The target was a DUF1326 domain-containing protein from an unclassified Nitrospira.

Target sequence: MKAVITTFMLLTFSVAHAEGFQRPTCDDYIHKFGGPCLDGVDGKSVTGTLPVASRTVMGFTMGDKTFDDANKILGDAQRWHTGDAAASEEKICYFSKKGSENVTLVLAQNSEMGSAIDDMRLIGGSVSFQNQCKELKAAPSAFRTASGIRIGMTEKELRVILGKPSGSKDGMLVYYWAESSENAPKDFCIYNGKSMAARGSGIAARFINGRLDWINIGLDSGWQC

Starting minibinder sequence: MLKERLRKAMDILKKAAAKSDKDIQDIVKSHIKEFEKVLENGSDEDIAAAIKQIGKMLEAIES

Here is the predicted structure of the unmutated complex.
């Protein structure tokens, strides 16, 4: 299964073991990702790619970097695993707590085809897996993307950064990007004279009482067939 | 000229942000800093993308 969070959020990619795999439930999303169930939030992709500044946190840019790269940039963190089969994730996490502020950064790898981190999350408040995370000396305010995405921001502020969402429902916003298939490797994934190559990215954001509580930022590390 | 369009768009964005709350001003200030880099070193594609991004930001600020 393409268990890449972006892939999982953007589209239902075909997988070699779809028949033998139970799809993640709302409980799996909440428990594994520390976030909302995504049922009922719909939206269309726009042509483009997730901006680099919206996938860069504290000098770490997601896309082609491994857990070893993250350790060098952010600090040594223990790798740990959740889930099974297509819902499985390898991850590391970091947190910072000061007063009532508590923010967790999760970096995850779901790709079957590589070793690159392909998902990052910012989570407000206490998380059940905090004992797996490394505490950073950086203030909670440093847990933000280079574009300015951070826990506690308003929906209007997120829309200033990201623009009109692809879809919204009940305090959830989703943004989907699909790269033009014209950029796919020549002759890759051609069926009946049409390219079926896909490469996507996305953001899912939950707002509680008008403030960003949880956000997932994911991308495909390569072209998918 | 794309560079002149980006400069004008940045000025409009700064003016719109000045009417907004502090958090939006801070977001815009950070993005203007990046747009200045694009203005100096960006390809035509980078500059066009920056202009489009400013348009999206203005739409959100004014809504």
């Amino acid at each position: 299964m393409k268990a890449v969070i972006t892939t999982f959020m953007l589209l239902t990619f075909s997988v070699a073991h779809a028949e033998g795999f139970q799809r993640p439930t709302c409980d799996d999303y909440i428990h594994k990702f520390g976030g909302p169930c995504l049922d009922g939030v719909d939206g269309k992709s726009v042509t483009g790619t997730l901006p680099v500044a919206s996938r860069t946190v504290m000098g770490f840019t997601m896309g082609d970097k491994t857990f070893d790269d993250a350790n060098k940039i952010l600090g040594d963190a223990q790798r740990w695993h959740t889930g099974d089969a297509a819902a499985s994730e390898e991850k590391i996490c970091y947190f910072s707590k000061k007063g009532s502020e508590n923010v967790t950064l999760v970096l995850a790898q779901n790709s079957e085809m590589g070793s690159a981190i392909d998902d990052m999350r910012l989570i407000g408040g206490s998380v059940s897996f905090q004992n797996q995370c490394k505490e950073l000396k950086a203030a909670p305010s440093a847990f933000r993307t280079a574009s300015g995405i951070r826990i506690g921001m308003t929906e209007k502020e997120l829309r200033v950064i990201l623009g009109k969402p692809s879809g919204s429902k009940d305090g959830m916003l989703v943004y989907y990007w699909a790269e033009s298939s014209e950029n796919a490797p020549k002759d890759f994934c051609i069926y009946n004279g049409k390219s079926m190559a896909a490469r996507g990215s996305g953001i899912a954001a939950r707002f509680i009482n008008g403030r960003l509580d949880w956000i997932n930022i994911g991308l495909d590390s390569g072209w998918q067939c | 000229m794309l560079k002149e369009r980006l400069r004008k768009a940045m000025d409009i964005l700064k003016k719109a942000a000045a009417k907004s709350d502090k958090d939006i001003q801070d977001i815009v200030k950070s993005h203007i800093k990046e747009f200045e880099k694009v203005l100096e070193n960006g390809s035509d594609e980078d500059i066009a993308a920056a202009i489009k991004q400013i348009g999206k930001m203005l739409e959100a600020i004014e809504s």

Every structure and outcome described here came from computational prediction, and none was confirmed by experiment.

## Mutant 1: M57A

M57A caused a large predicted loss against the starting design, which served as the first template. Met57, in the binder's third helix, had rested against the target's Val160, and with alanine there the complex could no longer be modelled reliably. A lone methyl group probably fell short of the hydrophobic surface that the long methionine had covered.

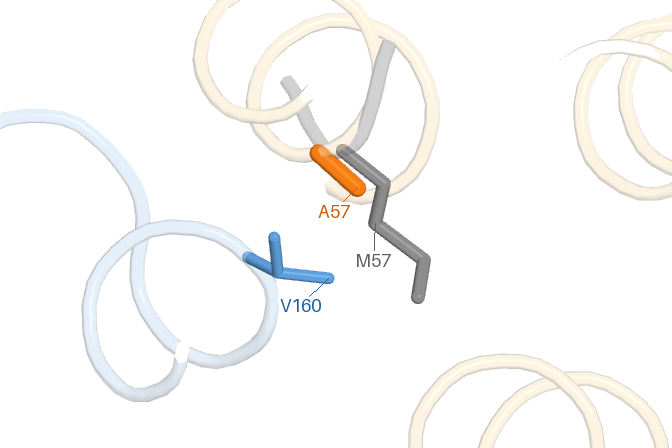
M57A is shown beside target Val160, with the old side chain in gray, the new one in orange and the target's residues in blue. Here and below, any dashes link polar atoms that lie close in one sampled model; some don't hold up in repeat predictions, and the text doesn't count them.

## Mutant 2: I24P and I61R

With I24P and I61R together, the design ranked far below the template. In the binder, Ile24 of the second helix had leaned on target Lys156, while Ile61 of the third had touched target Val160 and hydrogen-bonded to Lys156 through its backbone. The mutant's placement on the target was uncertain. Proline may have disrupted its helix, and arginine may have been unwelcome near a valine and a lysine, but the two effects could not be separated.

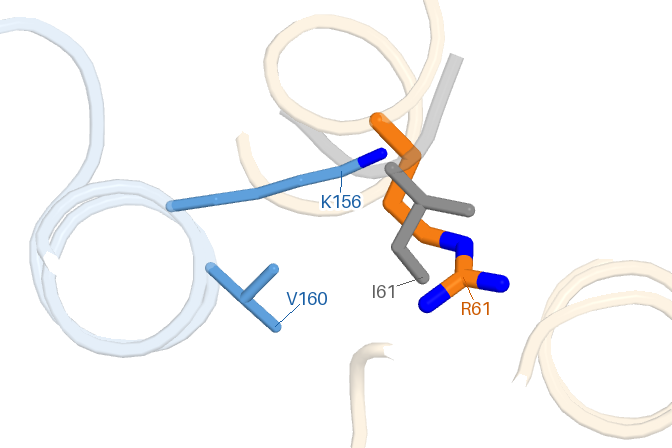
I61R is shown near target Lys156 and Val160, with the mutant laid onto the earlier design's pose.

## Mutant 3: D23N

D23N outperformed the template in silico. Asp23, in the binder's second helix, had pressed against target Glu157, bringing two negative charges together. Asparagine kept that close contact and added a hydrogen bond to Glu157. An amide is about the size of a carboxylate but is neutral and can donate hydrogen bonds, so the substitution likely turned a repulsion into an attraction. This mutant became the template.

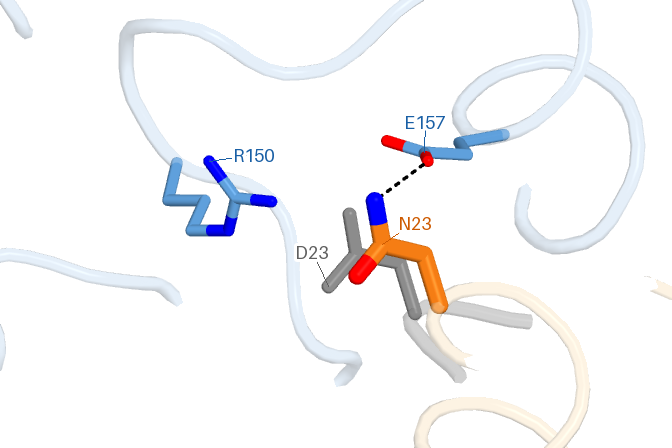
D23N is shown with target Arg150 and Glu157.

## Mutant 4: I61Q

The calculation strongly disfavored I61Q. The binder's Ile61 had lain against target Val160, and glutamine left the model without a dependable binding arrangement. A polar amide was plausibly a poor replacement for a branched hydrocarbon beside valine.

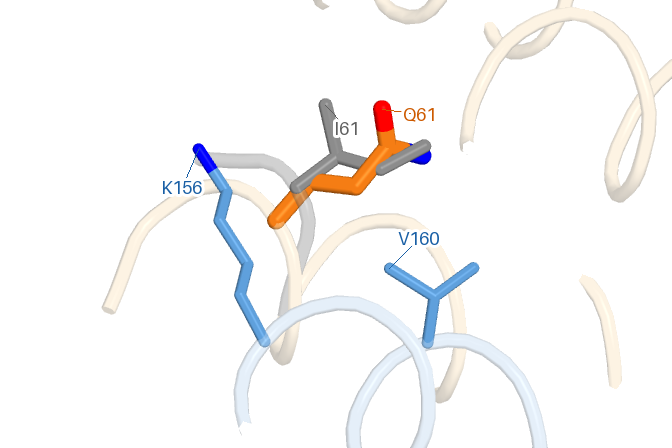
I61Q is shown with target Lys156 and Val160.

## Mutant 5: S20E and D46E

Combining S20E with D46E gave a predicted gain. Ser20, in a binder loop, had made no lasting contact, whereas the longer, negatively charged Glu20 formed a salt bridge with target Lys156. Position 46, in the binder's third helix, had no stable partner on the target before or after. The salt bridge was the likelier explanation, although neither substitution was tested alone. Both were carried into the new template.

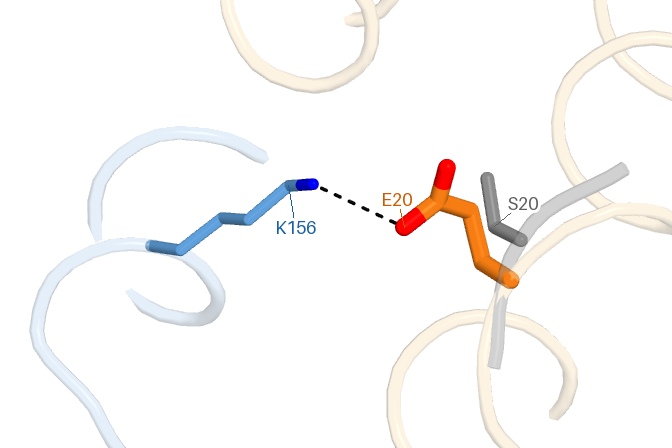
S20E is shown with target Lys156.

## Mutant 6: N41S

N41S left the ranking essentially unchanged. Neither asparagine nor serine at this position in the binder's second helix engaged the target consistently, so exchanging one small polar residue for another presumably mattered little. The template kept Asn41.

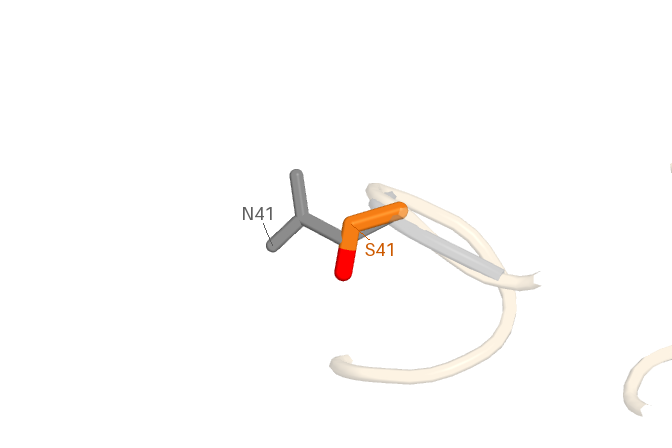
N41S is shown with no target residue close enough to be drawn.

## Mutant 7: N23D

N23D, which restored the original residue, ranked far lower than the template. The binder lost its hydrogen bond from Asn23 to target Glu157 and again set a negative charge against that glutamate. Asp23 did form a salt bridge with target Arg150, but this apparently could not compensate. Together with the earlier D23N result, this suggested that a new charge pair had to be weighed against all its neighbors.

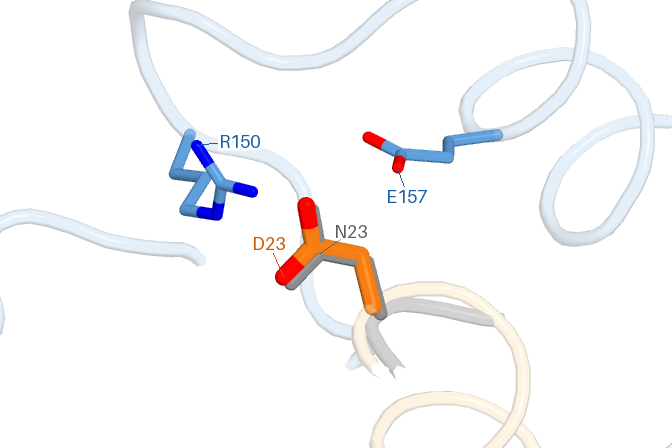
N23D is shown with target Arg150 and Glu157.

## Mutant 8: I27P and A60V

The pair I27P and A60V underperformed badly in silico. The binder's Ile27, in the second helix, had fitted against target Glu157 and Ile161, and its Ala60, in the third, against target Arg159 and Val160. No trustworthy complex emerged for the mutant. Proline lacks the backbone NH that holds a helix together, making it a natural suspect, though the bulkier valine could also have contributed.

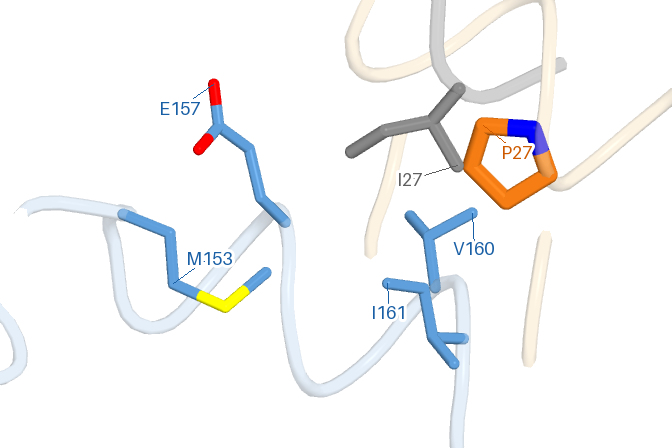
I27P is shown with target Met153, Glu157, Val160 and Ile161.

## Mutant 9: Q53Y and M57I

A large predicted loss followed Q53Y and M57I, both in the binder's third helix. Locally, little changed: Tyr53 hydrogen-bonded to the backbone of target Ile161 as Gln53 had, and Ile57 still met target Val160.

The differences lay in the binder's second helix. Ile24 and Ile27 gained contact with Val160, and His31 gave up its packing and hydrogen bond with target Ser147, bonding to the Val160 backbone instead. The new side chains may have shifted how the binder sat, at the expense of the Ser147 contact, but neither could be blamed individually.

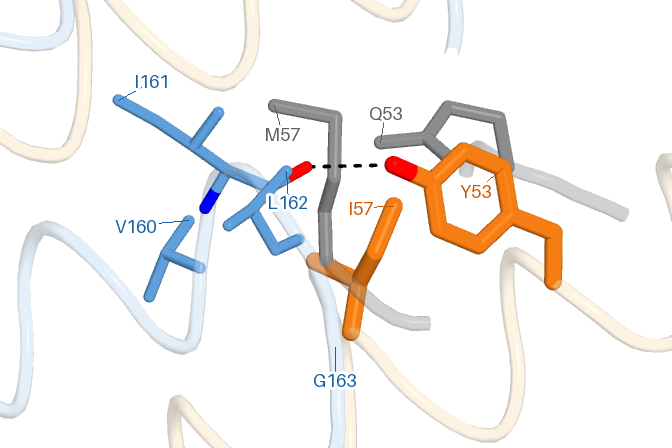
Q53Y and M57I are shown with target Val160, Ile161, Leu162 and Gly163.

## Mutant 10: E20W and H31S

E20W with H31S was heavily disfavored by the calculation. The binder's Glu20 had paired with target Lys156, and its His31 had nestled against Ser147 in a target loop, hydrogen-bonding to that residue's backbone. The mutant could not be positioned with confidence. Tryptophan cannot form a salt bridge and serine has much less reach than histidine, so either change might have removed an anchor.

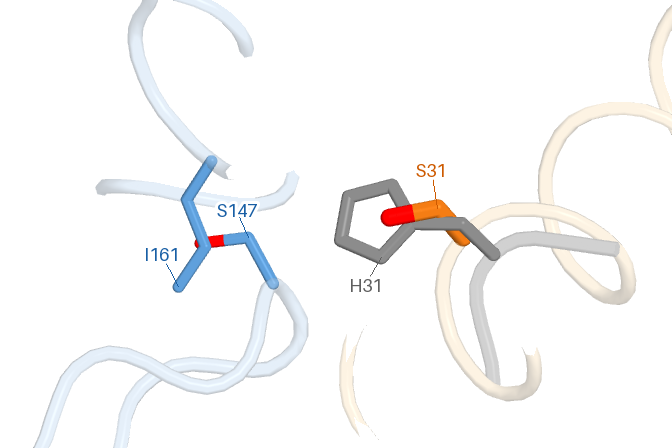
H31S is shown with target Ser147 and Ile161.

## Mutant 11: I61Q

I61Q, now made on the template containing Glu20 and Glu46, ranked far lower. The binder's Ile61 had a backbone hydrogen bond to target Lys156, and Gln61 retained it, as a main-chain interaction can survive a change of side chain. The contacts therefore did not explain the loss, although it agreed with the earlier result for glutamine here.

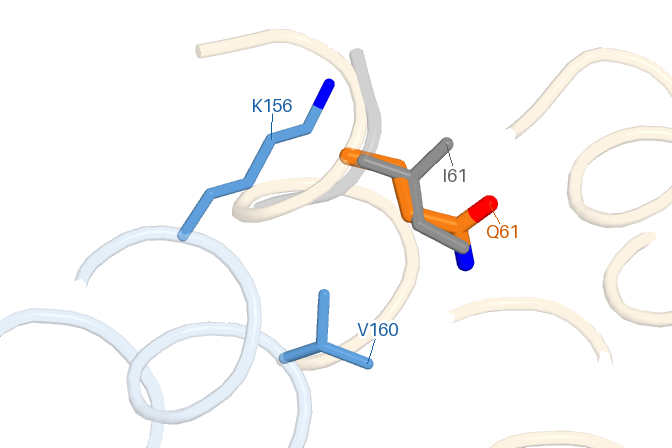
I61Q is shown with target Lys156 and Val160.

## Mutant 12: A60V and I61Y

The mutant carrying A60V and I61Y underperformed the template in silico. Binder Val60 kept alanine's contacts with target Arg159 and Val160 and also reached Lys156. Tyr61, however, only grazed Lys156 and Val160, and the backbone hydrogen bond to Lys156 disappeared.

Elsewhere, binder Ile24 picked up Val160 and binder Glu59 hydrogen-bonded to the backbone of target Lys164, while binder Asn23 stopped packing against target Glu157. The added bulk from one or both substitutions may have nudged the binder into a less favorable fit.

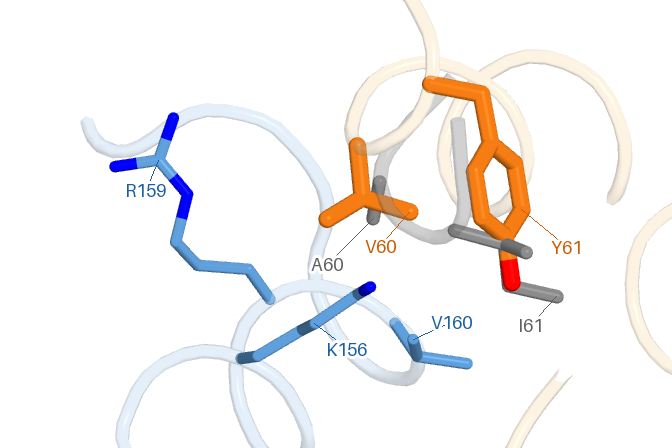
A60V and I61Y are shown with target Lys156, Arg159 and Val160.

## Mutant 13: E20H and H31R

E20H and H31R together produced a steep predicted loss. They replaced the binder's salt-bridge partner for target Lys156 and its hydrogen-bond partner for the target Ser147 backbone, and the resulting complex was too uncertain to interpret. Histidine lacks glutamate's negative charge, and flexible arginine may not have matched the fit of a compact ring. Since both positions again changed at once, their separate importance remained unknown.

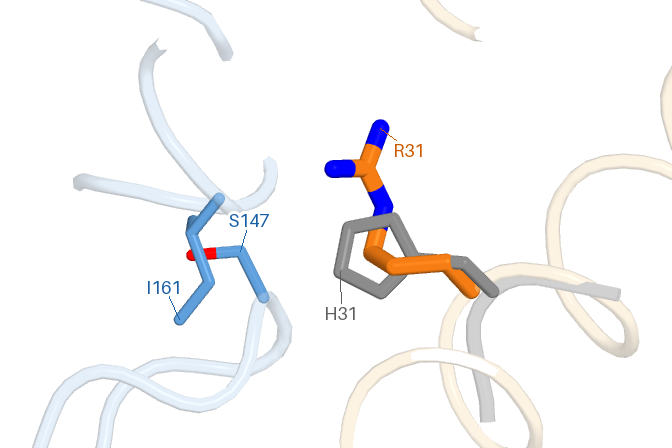
H31R is shown with target Ser147 and Ile161.

## Mutant 14: I24L

The design ranked lower with I24L. The binder's Ile24 had touched target Lys156 and Glu157, whereas leucine touched Lys156 and Val160. Next door, binder Asn23 lost both its hydrogen bond and its packing with Glu157. Leucine has the same atoms as isoleucine but branches farther from the backbone, and that difference in shape seemed enough to unsettle its neighbor.

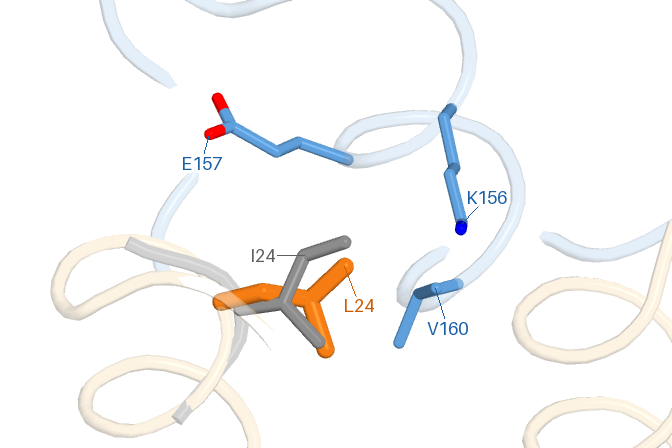
I24L is shown with target Lys156, Glu157 and Val160.

## Mutant 15: S30L

The calculation favored S30L. Ser30, in the binder's second helix, had only brushed target Ala146, while leucine settled against target Ser147, the loop residue already held by binder His31. The larger nonpolar side chain probably filled space that serine had left open, and leucine also suits helices better. This mutant became the template.

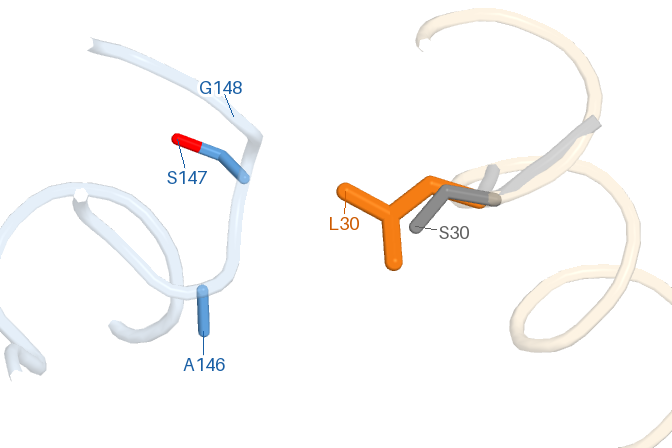
S30L is shown with target Ala146, Ser147 and Gly148.

## Mutant 16: I27V

I27V brought a large predicted loss. The binder's Ile27 had spanned target Glu157 and Ile161, but valine, shorter by one carbon, reached only Ile161. The position appeared to need isoleucine's full length to meet both residues, and the template was kept.

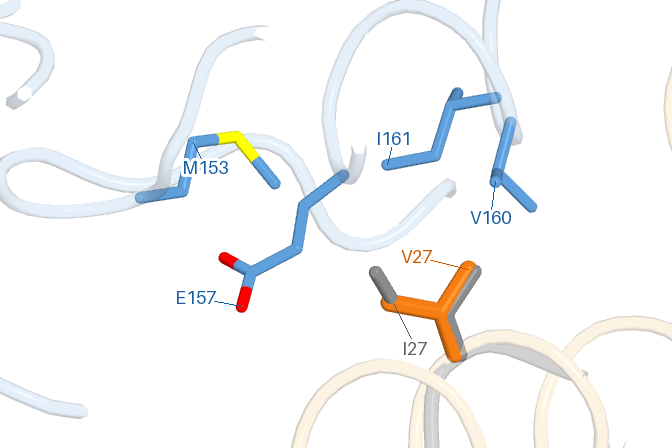
I27V is shown with target Met153, Glu157, Val160 and Ile161.

## The final design

The best design was mutant 15, which carried S20E, D23N, S30L and D46E. It ranked far above the starting design, and its interface was predicted with confidence.

Final sequence: MLKERLRKAMDILKKAAAKEDKNIQDIVKLHIKEFEKVLENGSDEEIAAAIKQIGKMLEAIES

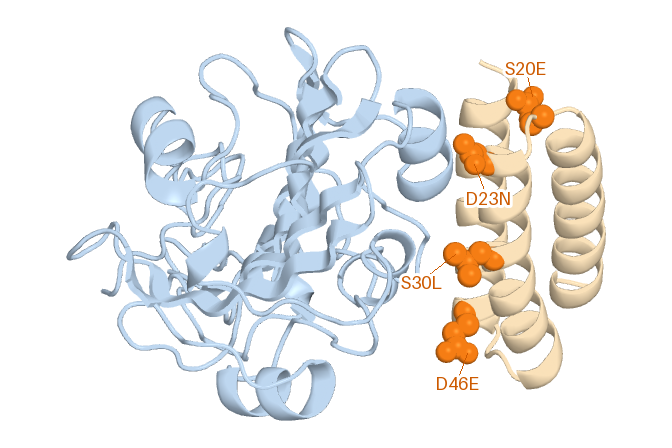
The whole final complex is shown with the target in pale blue, the binder in pale orange and the side chains that differ from the start as orange spheres.

## What the predictions favored

The predictions favored closely fitted nonpolar side chains along the target helix running from Lys156 to Ile161. Binder Met57 and the small Ala60 covered Val160, with Ala60 also meeting Arg159, while Ile24 and Ile27 lay against Glu157 and Ile27 reached Ile161. Isoleucine was also preferred at binder position 61, whose backbone bonded to Lys156.

Around this core, the favored binder offered an acidic Glu20 to target Lys156, a neutral hydrogen-bond donor, Asn23, to Glu157, and Leu30 and His31 to the loop at Ser147. Binder Gln53 and Ser63 hydrogen-bonded to the target's Ile161 backbone and Arg159, respectively, though neither was tested alone. Binder Asp21 remained near Glu157, a like-charge pairing that was never varied.

The calculations argued against a negative charge at binder position 23, shorter side chains at 27 or 57, glutamine at 61 and even leucine at 24. Helical prolines, extra bulk at 60 and 61, and replacements of Glu20 and His31 also fared poorly, although only paired substitutions supported those cautions.